Editing a nanobody against a YcfA-like protein

The target is a YcfA-like protein, or a domain of one, with this sequence: MSKLSICDSKTMIKILMLLGFKELRQKGSHKFFINDKGLTTVIPVHNEDLTRGLIRKILKDINITIDEYEKLKKSI

The starting binder is a nanobody (VHH) of 118 residues: ELQLVESGGGLVQAGGSLTVSCAASGRIFDAFWMGWSRQAPGKERELVAVIVDEGETRYADTVKGRFTISRDNAKNTLYLQMNSLKPEDTAMYYCAAGRLEPGNQAYWGQGTQVTVSG

Structure prediction before any mutation:
Amino acid sequence: MSKLSICDSKTMIKILMLLGFKELRQKGSHKFFINDKGLTTVIPVHNEDLTRGLIRKILKDINITIDEYEKLKKSI
Amino acid sequence: ELQLVESGGGLVQAGGSLTVSCAASGRIFDAFWMGWSRQAPGKERELVAVIVDEGETRYADTVKGRFTISRDNAKNTLYLQMNSLKPEDTAMYYCAAGRLEPGNQAYWGQGTQVTVSG
């Protein structure tokens, strides 16, 4: 069973791009992403680590499991 | 209810131009984004152009510089102007719209066929 590891916003954005997400726009400190199926998510733009709660929300938004997230993170 | 109806597809020669339209009715003004997807036979659906409620646009690399998405709010209509068309642009073109909130399903039209010969 994989434990959810923490990452920063830059790493999460790289993961989104590997999954085919593209930036729609930035509004304030937040970037909005969409993929070819119309799934959307929002990433805060800062250099700090994302909270576990926010990471879990993003994974649910983009419909991937913790195991898939951990595999993608290792590939960066 | 939200309804999206595409029109304007047809047969066009390579190098030519075509505009497809999407008439929207119902609660389209709640949509965060509108866009155009395409699907060729045997291929996965590809989101080729998106416009958000504040007017920002994004394009797939395969169509950038050739396609232009626009919206006429007075007519509640979305457009895709396609220039310098190539045979690989042949596909069923679908109008799409969606909200930002996670778990919301994107709304799709029935599609309009674009065929590029030559």

Much of the target site lies on strands, which carry hydrophobic Leu24, Phe32, Ile34, Val42 and Pro44, basic Lys22, Arg25 and Lys27, and also His30, Asn35, Gly38 and Thr40. A loop adds Asp36 and Lys37, while Leu54, Lys57, Lys60 and Asp61 are helical. Numbering is sequential along each chain, with no antibody scheme, and both chains have a Phe32.

Every structure and outcome here reflects a computer model's reading of the interface, and none comes from an experiment. Each variant is made from and compared with the working design, the best so far. At first this is the starting nanobody, which the model cannot place reliably on the target.

1. What does Val50Tyr + Pro102His do, placing aromatic rings in CDR2 and CDR3? The variant is predicted to bind about as well as the working design. Both new side chains are larger and can form hydrogen bonds, but the pose is uncertain before and after, so neither can be assigned a partner. The edits are not kept.

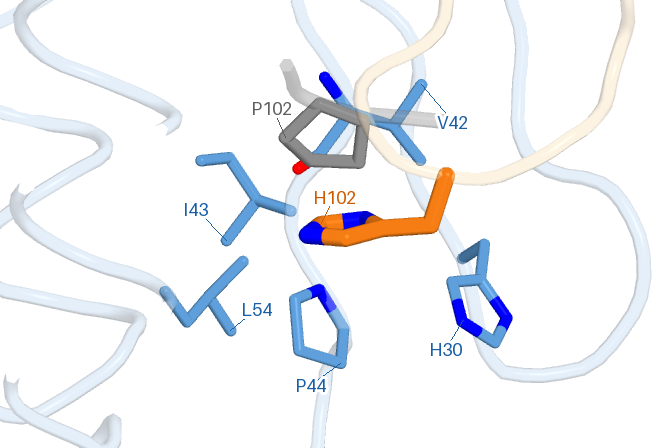
Pro102His is shown near target His30, Val42, Pro44 and Leu54, with the old binder laid onto the new pose, the old side chain in gray, the new one in orange and target residues in blue. The close-ups each come from a single predicted structure, whose polar contacts are dashed; a bond that most other predictions lack is treated as absent in the text.

2. How does Phe32Asp + Trp33Ser fare, exchanging two CDR1 aromatics for small polar residues? It is inferior by the score and is dropped. Neither design has a dependable pose, so contacts cannot explain the result. Losing so much hydrophobic surface is a plausible cause, though the cost cannot be divided between the two edits.

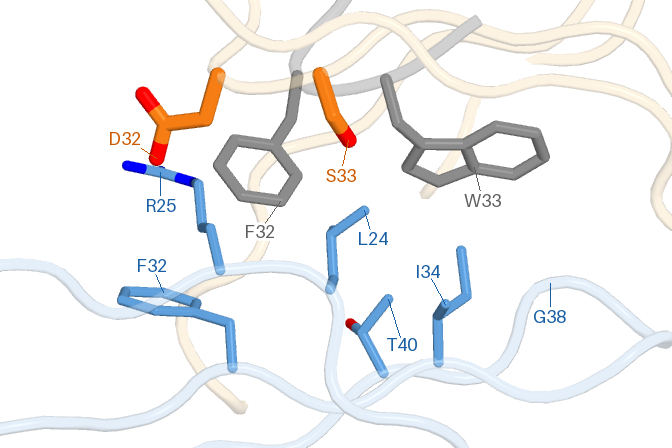
Phe32Asp + Trp33Ser is shown with target Leu24, Arg25, Phe32, Ile34, Gly38 and Thr40.

3. Does Leu100Lys + Pro102Leu, both in CDR3, change the prediction? By the score it is about level, and the working design stays. The variant can be placed on the target: binder Leu102 rests against target Val42, a natural hydrophobic pairing, while binder Lys100 finds no lasting partner. A plausible contact does not by itself make a better design.

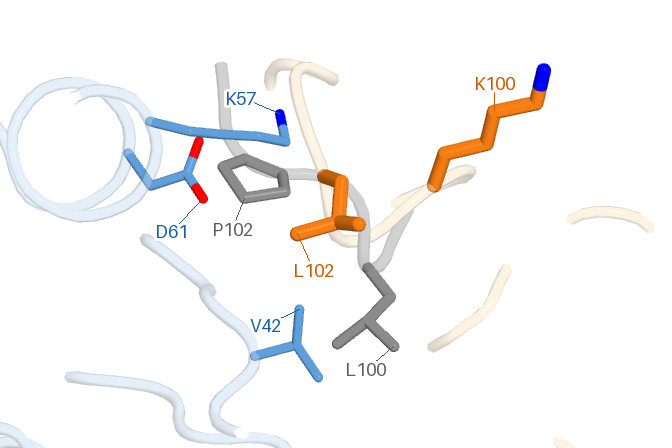
Leu100Lys + Pro102Leu appears with target Val42, Lys57 and Asp61, with the old binder laid onto the new pose.

4. What follows from Trp33Val + Arg99Gln, which shrinks a CDR1 side chain and removes a CDR3 charge? The variant is predicted to bind worse and is set aside. Its placement is as uncertain as the working design's. Like variant 2 it lacks binder Trp33, which hints that the large ring matters and that a small hydrophobic residue cannot stand in for it.

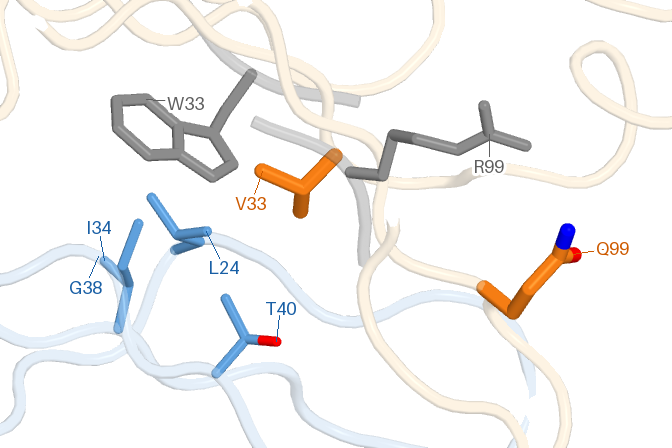
Trp33Val + Arg99Gln is shown with target Leu24, Ile34, Gly38 and Thr40.

5. What happens with Arg58Tyr + Pro102Arg, which takes an arginine out of CDR2 and puts one into CDR3? Predicted binding is essentially unchanged, so neither edit is carried forward. Binder Tyr58 only grazes target Lys22, Leu24, Asn35 and Asp36, and binder Arg102 makes no consistent contact. Such light engagement fits the neutral result.

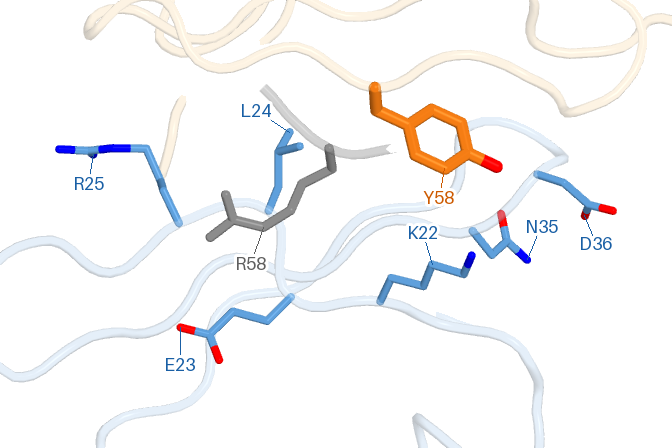
Arg58Tyr is drawn with target Lys22, Glu23, Leu24, Arg25, Asn35 and Asp36.

6. How does Tyr59Arg + Pro102Arg compare, adding positive charge to both CDR2 and CDR3? It roughly ties with the working design by the score and is not kept. There is no trustworthy pose to interpret. Binder position 102 has now held histidine, leucine and arginine without a clear effect, always alongside another edit.

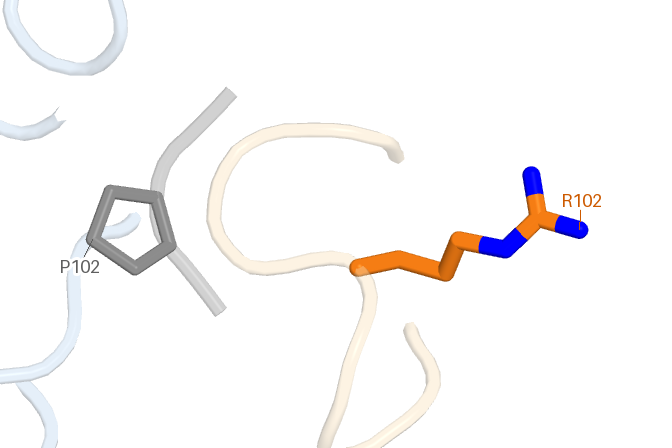
Pro102Arg is shown with the old binder laid onto the new pose and no target residue near enough to draw.

7. What comes of Trp33Ser + Arg58Tyr, in CDR1 and CDR2? This pair is predicted to bind worse and is discarded. The pose is unresolved, but comparison helps. Arg58Tyr is part of neutral variant 5, whereas every variant lacking binder Trp33 has fallen behind, so the missing tryptophan is the likelier cause.

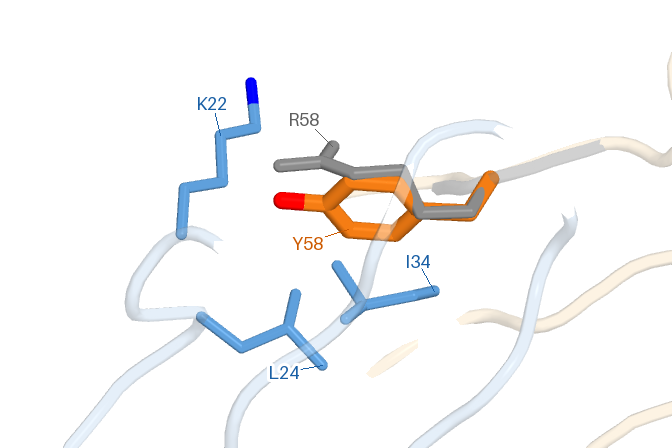
Arg58Tyr appears with target Lys22, Leu24 and Ile34, with the old binder laid onto the new pose.

8. What is the effect of Phe32Glu + Arg99Thr, which puts an acid in CDR1 and takes a base from CDR3? The score shows no real difference, and the working design stands. With neither complex reliably modelled, contacts offer no explanation. In this background binder Phe32 can be replaced without a net cost, which again points to Trp33 as the important loss in variant 2.

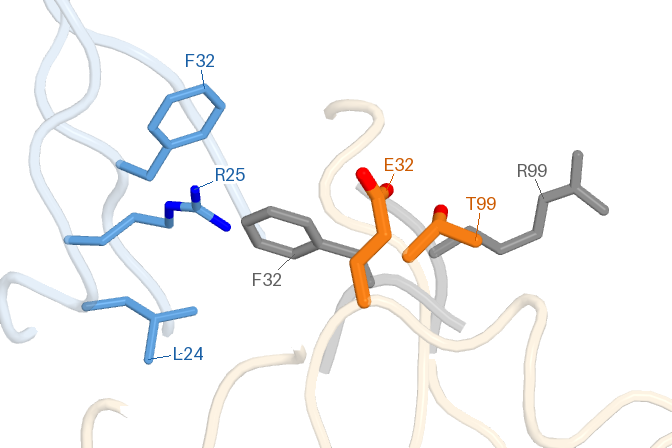
Phe32Glu + Arg99Thr is shown with target Leu24, Arg25 and Phe32.

9. How does Ala31Leu + Glu101Ile fare, adding branched hydrophobic side chains to CDR1 and CDR3? It is predicted to bind far better and becomes the working design. Direct contacts explain little, since binder Leu31 has no stable partner and binder Ile101 only brushes target Thr40. The edits may instead favor a useful loop shape, and neither can be credited alone. The complex now has a defined pose, with binder Phe32 and Trp33 lying on the target's strands and binder Asp53 and Glu54 pairing with its basic residues.

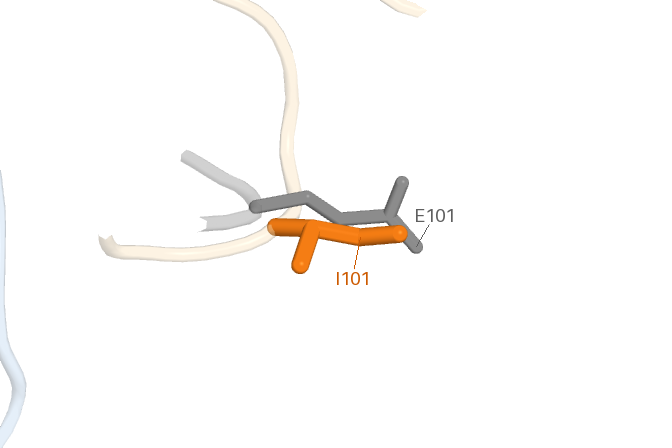
Glu101Ile is shown with no target residue close enough to be drawn.

10. What does Glu56Ile + Gln105Pro, in CDR2 and CDR3, do to this new working design? The result is far inferior by the score and is dropped. Binder residue 56 lies against target Arg25 either way, and residue 105 has no regular contact in either form. Elsewhere, binder Leu100 gains packing on target Phe32, but the backbone hydrogen bonds from binder Leu47 to target Asp36 and from binder Gly103 to target Thr40 disappear. Proline may restrict CDR3 unfavorably, and removing an acid beside an arginine may add to the cost.

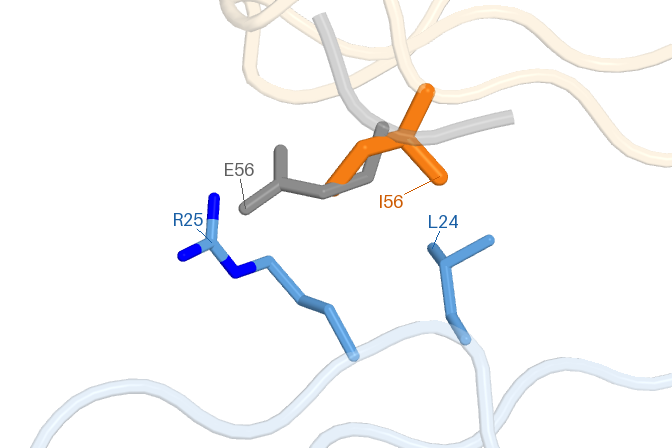
Glu56Ile is drawn with target Leu24 and Arg25.

11. Where does Phe32Tyr + Pro102His, in CDR1 and CDR3, leave the design? It is predicted to bind much worse and is not kept. Binder Tyr32 preserves the phenylalanine's packing on target Leu24, Arg25 and Phe32. Binder Pro102 skims target Thr40, Thr41, Val42, Lys57 and Asp61, whereas histidine settles on Lys57. Binder Trp33, Glu54 and Asn104 gain packing on target Thr40, Arg25 and Leu39 respectively, yet the same backbone hydrogen bonds break as in variant 10. The added packing apparently fails to make up for them.

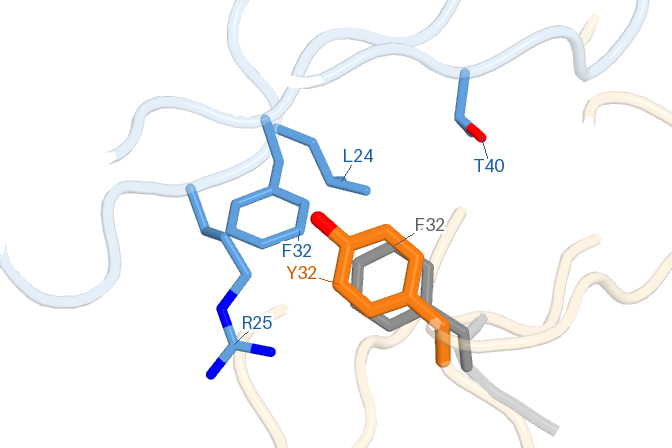
Phe32Tyr is shown with target Leu24, Arg25, Phe32 and Thr40.

12. What happens when Phe32Trp + Gly103His enlarges a residue in both CDR1 and CDR3? The variant is inferior by the score and is set aside. Binder Trp32 keeps target Phe32 but loses Leu24 and Arg25. Binder His103 hydrogen-bonds to target Thr41 and Asp61 and leans on Val42, giving up glycine's backbone bond with Thr40. The pose shifts: binder Trp33 moves from target Ile34 and Gly38 to Thr40, binder Glu44 forms a salt bridge with target Lys37, and binder Leu47 now bonds to the backbone of target Asp36. The extra bulk may cost more in fit than the new contacts repay.

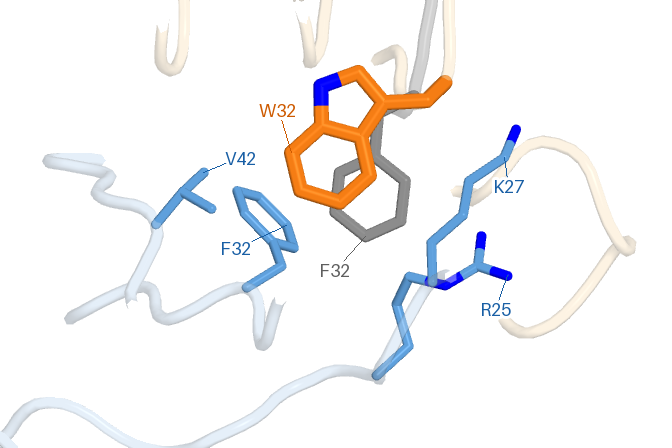
Phe32Trp appears with target Arg25, Lys27, Phe32 and Val42, with the old binder laid onto the new pose.

13. How does Phe32Gln + Glu54Leu compare, making a CDR1 position polar and a CDR2 position hydrophobic? Predicted binding is far worse, and the edits are dropped. In the working design, binder Phe32 covers target Leu24, Arg25 and Phe32, while binder Glu54 forms salt bridges with target Arg25 and Lys27. The variant has no settled pose. Glutamine lacks the ring and leucine lacks the charge, so either loss could be responsible.

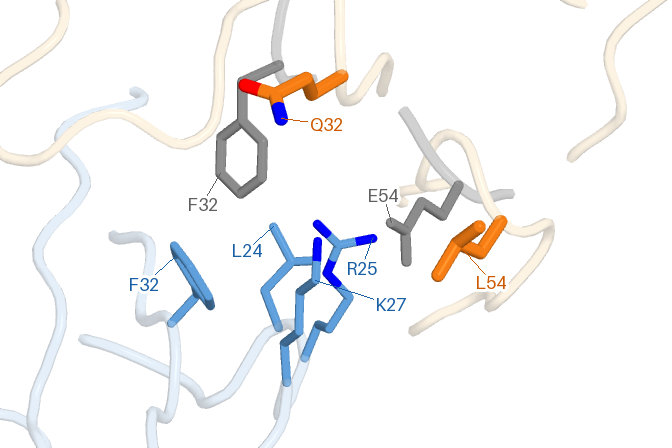
Phe32Gln + Glu54Leu is drawn with target Leu24, Arg25, Lys27 and Phe32.

14. What results from Trp33Ile + Pro102Tyr, which removes an aromatic from CDR1 and adds one to CDR3? By the score it is far inferior, so the working design stays. Binder Trp33 ordinarily lies on target Ile34 and Gly38, and binder Pro102 makes only glancing contacts. After the edits the model can no longer place the nanobody with confidence. Isoleucine probably cannot reproduce the broad, flat face of tryptophan, although the tyrosine may contribute too.

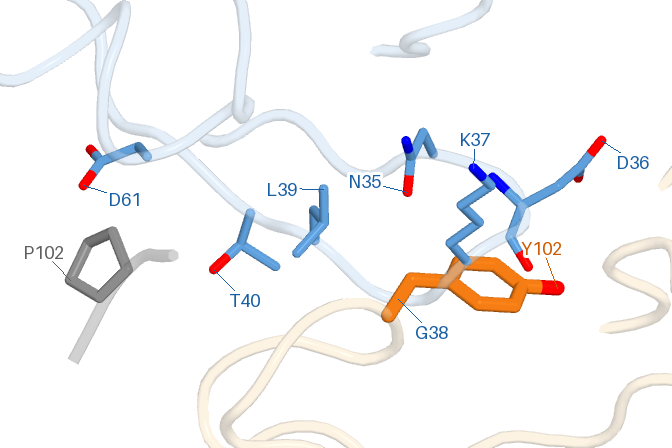
Pro102Tyr is shown with target Asn35 through Thr40 and Asp61, with the variant laid onto the earlier design's pose.

15. What does Asp53Glu + Gly103Leu do, lengthening a CDR2 acid and adding a CDR3 side chain? It is predicted to bind worse and is not carried forward. Binder Asp53 forms a salt bridge with target Arg25, but Glu53 holds no partner despite having the same charge. Binder Leu103 packs against target Thr40, Thr41 and Val42 in place of glycine's backbone bond. The pose shifts, with binder Glu44 and Leu47 bonding as in variant 12. The acid's reach may matter, and so may the small size of glycine.

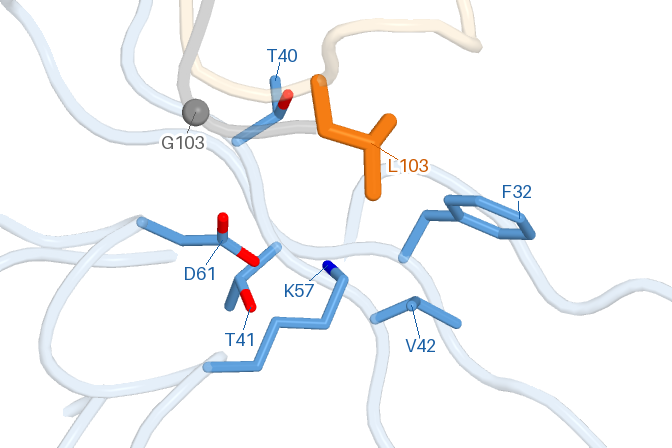
Gly103Leu appears with target Phe32, Thr40, Thr41, Val42, Lys57 and Asp61.

16. How does Phe32Glu + Trp33Glu fare, offering two CDR1 acids to a target rich in lysine? It is predicted to bind far worse and is discarded. The two binder rings together cover target Leu24, Arg25, Phe32, Ile34 and Gly38, and without them no reliable pose emerges. This patch is mostly nonpolar, so burying carboxylates there is probably costly whatever the target's overall charge.

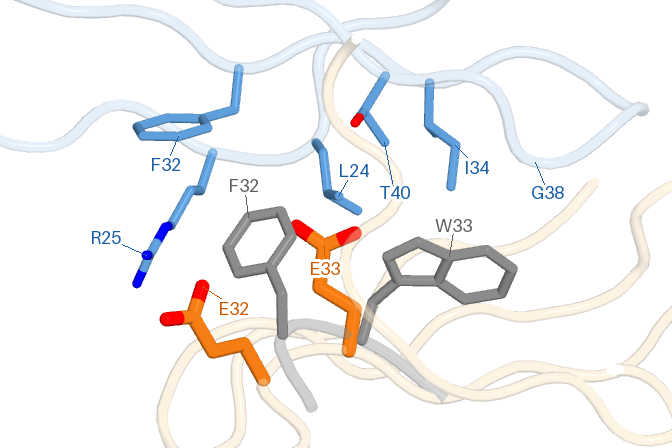
Phe32Glu + Trp33Glu is shown with target Leu24, Arg25, Phe32, Ile34, Gly38 and Thr40, with the variant laid onto the earlier design's pose.

17. What follows from Phe32Tyr + Gly103Ala, which adds a hydroxyl in CDR1 and a methyl in CDR3? The variant is far inferior by the score and is dropped. Binder Tyr32 no longer stays on the target, and binder Ala103 touches target Thr40 without glycine's backbone bond. The bond from binder Leu47 to target Asp36 also goes. Binder Trp33 gains target Thr40, and binder Leu100 and Ile101 gain target Phe32, apparently without compensating. Tyrosine keeps its contacts in variant 11, so its fit seems to depend on what happens in CDR3.

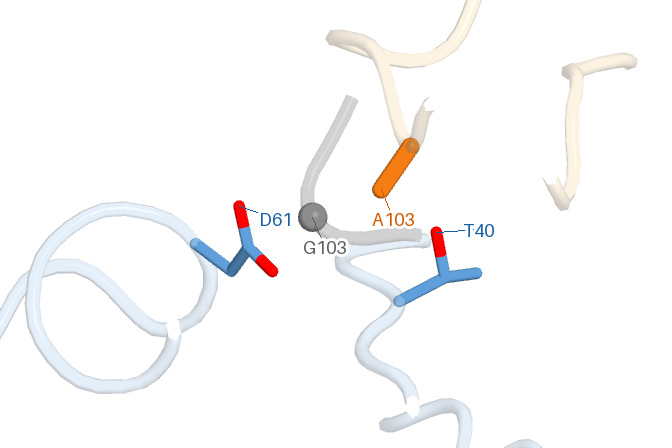
Gly103Ala is drawn with target Thr40 and Asp61, with the old binder laid onto the new pose.

18. What is the effect of Phe32Met + Glu56Met, placing flexible hydrophobic chains in CDR1 and CDR2? It is predicted to bind much worse, and neither edit is kept. Binder Phe32 and Glu56 both lie against target Arg25, with the ring also reaching target Leu24 and Phe32, whereas the variant's placement is uncertain. Hydrophobicity alone may be insufficient at position 32. As in variant 10, losing the acid near the arginine could also matter.

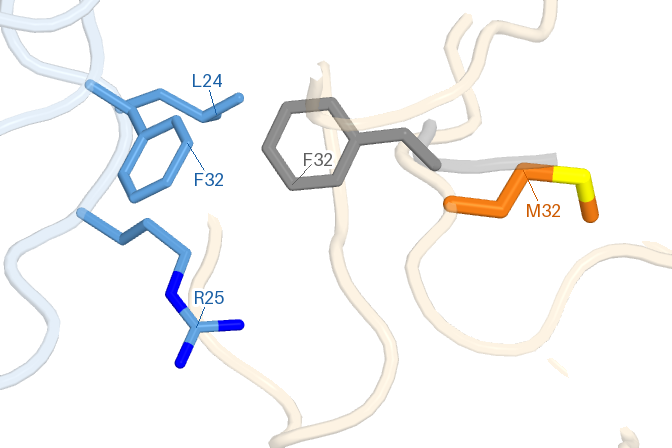
Phe32Met is shown with target Leu24, Arg25 and Phe32.

19. How does Phe29Ser + Glu54Asp compare, removing a CDR1 ring and shortening a CDR2 acid? It is far superior by the score and becomes the working design. Binder residue 29 has no persistent target contact before or after. Binder Glu54 bridges target Arg25 and Lys27, whereas Asp54 concentrates on Arg25, with both packing and a salt bridge. The pose shifts: binder Trp33 leaves target Ile34 and Gly38 for Phe32 and Thr40, binder Phe32 releases target Leu24, and binder Glu44 pairs with target Lys37. The shorter acid may seat CDR2 better, or serine may let CDR1 rearrange, but their effects cannot be separated.

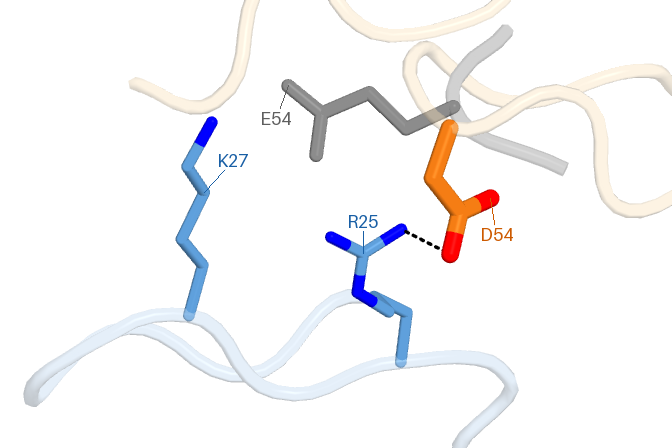
Glu54Asp is drawn with target Arg25 and Lys27.

The best design overall is variant 19, which carries Phe29Ser + Ala31Leu + Glu54Asp + Glu101Ile. It is predicted to bind far better than the starting nanobody, and its interface is modelled with confidence.

Its sequence is: ELQLVESGGGLVQAGGSLTVSCAASGRISDLFWMGWSRQAPGKERELVAVIVDDGETRYADTVKGRFTISRDNAKNTLYLQMNSLKPEDTAMYYCAAGRLIPGNQAYWGQGTQVTVSG

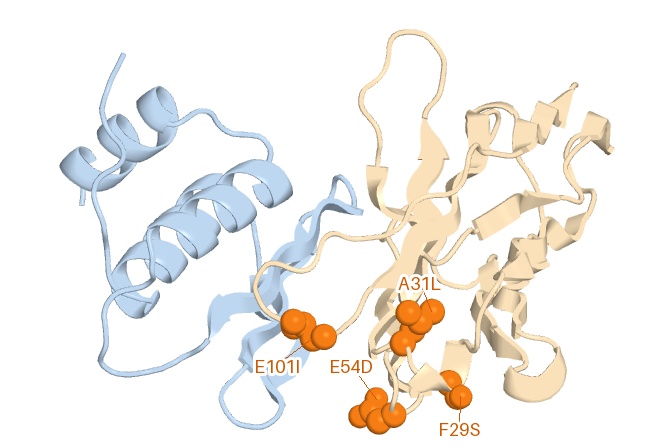
The whole final complex is shown with the target in pale blue, the binder in pale orange and the side chains that differ from the start as orange spheres.

For this target, the predictions favor aromatic and hydrophobic cover over the strands. Binder Phe32 lies on target Arg25 and Phe32, and binder Trp33 on target Phe32 and Thr40. In CDR2, Val50, Val52 and Arg58 gather around target Leu24, with Val50 also reaching target Ile34. In CDR3, Leu100 meets target Lys27, His30, Phe32 and Val42, and its backbone bonds to His30. Binder Pro102 fits against target His30, Val42, Pro44 and Leu54, and binder Gln105 against target Lys60.

Around this core they favor acids facing the target's bases: binder Asp53 for target Arg25 and Lys27, binder Asp54 for target Arg25, and framework Glu44 for target Lys37. Framework Leu47 adds packing on target Ile34, Asp36 and Gly38 and a backbone bond with Asp36. The Glu44 salt bridge and this backbone bond also occur in inferior variants, so they are not enough alone. Binder Ser29, Leu31 and Ile101 accompany the gains with little or no contact, suggesting that loop shape matters too.

The predictions argue against replacing binder Trp33, replacing binder Phe32 once a pose is established, enlarging Gly103, lengthening Asp53, removing the acids at 54 and 56, or putting proline at 105. Each warning rests on paired edits, and the one for Trp33 is the most consistent. What they favor overall is flat rings on the nonpolar patch, short acids beside target Arg25 and Lys27, and a CDR3 that keeps Leu100, Pro102 and Gly103.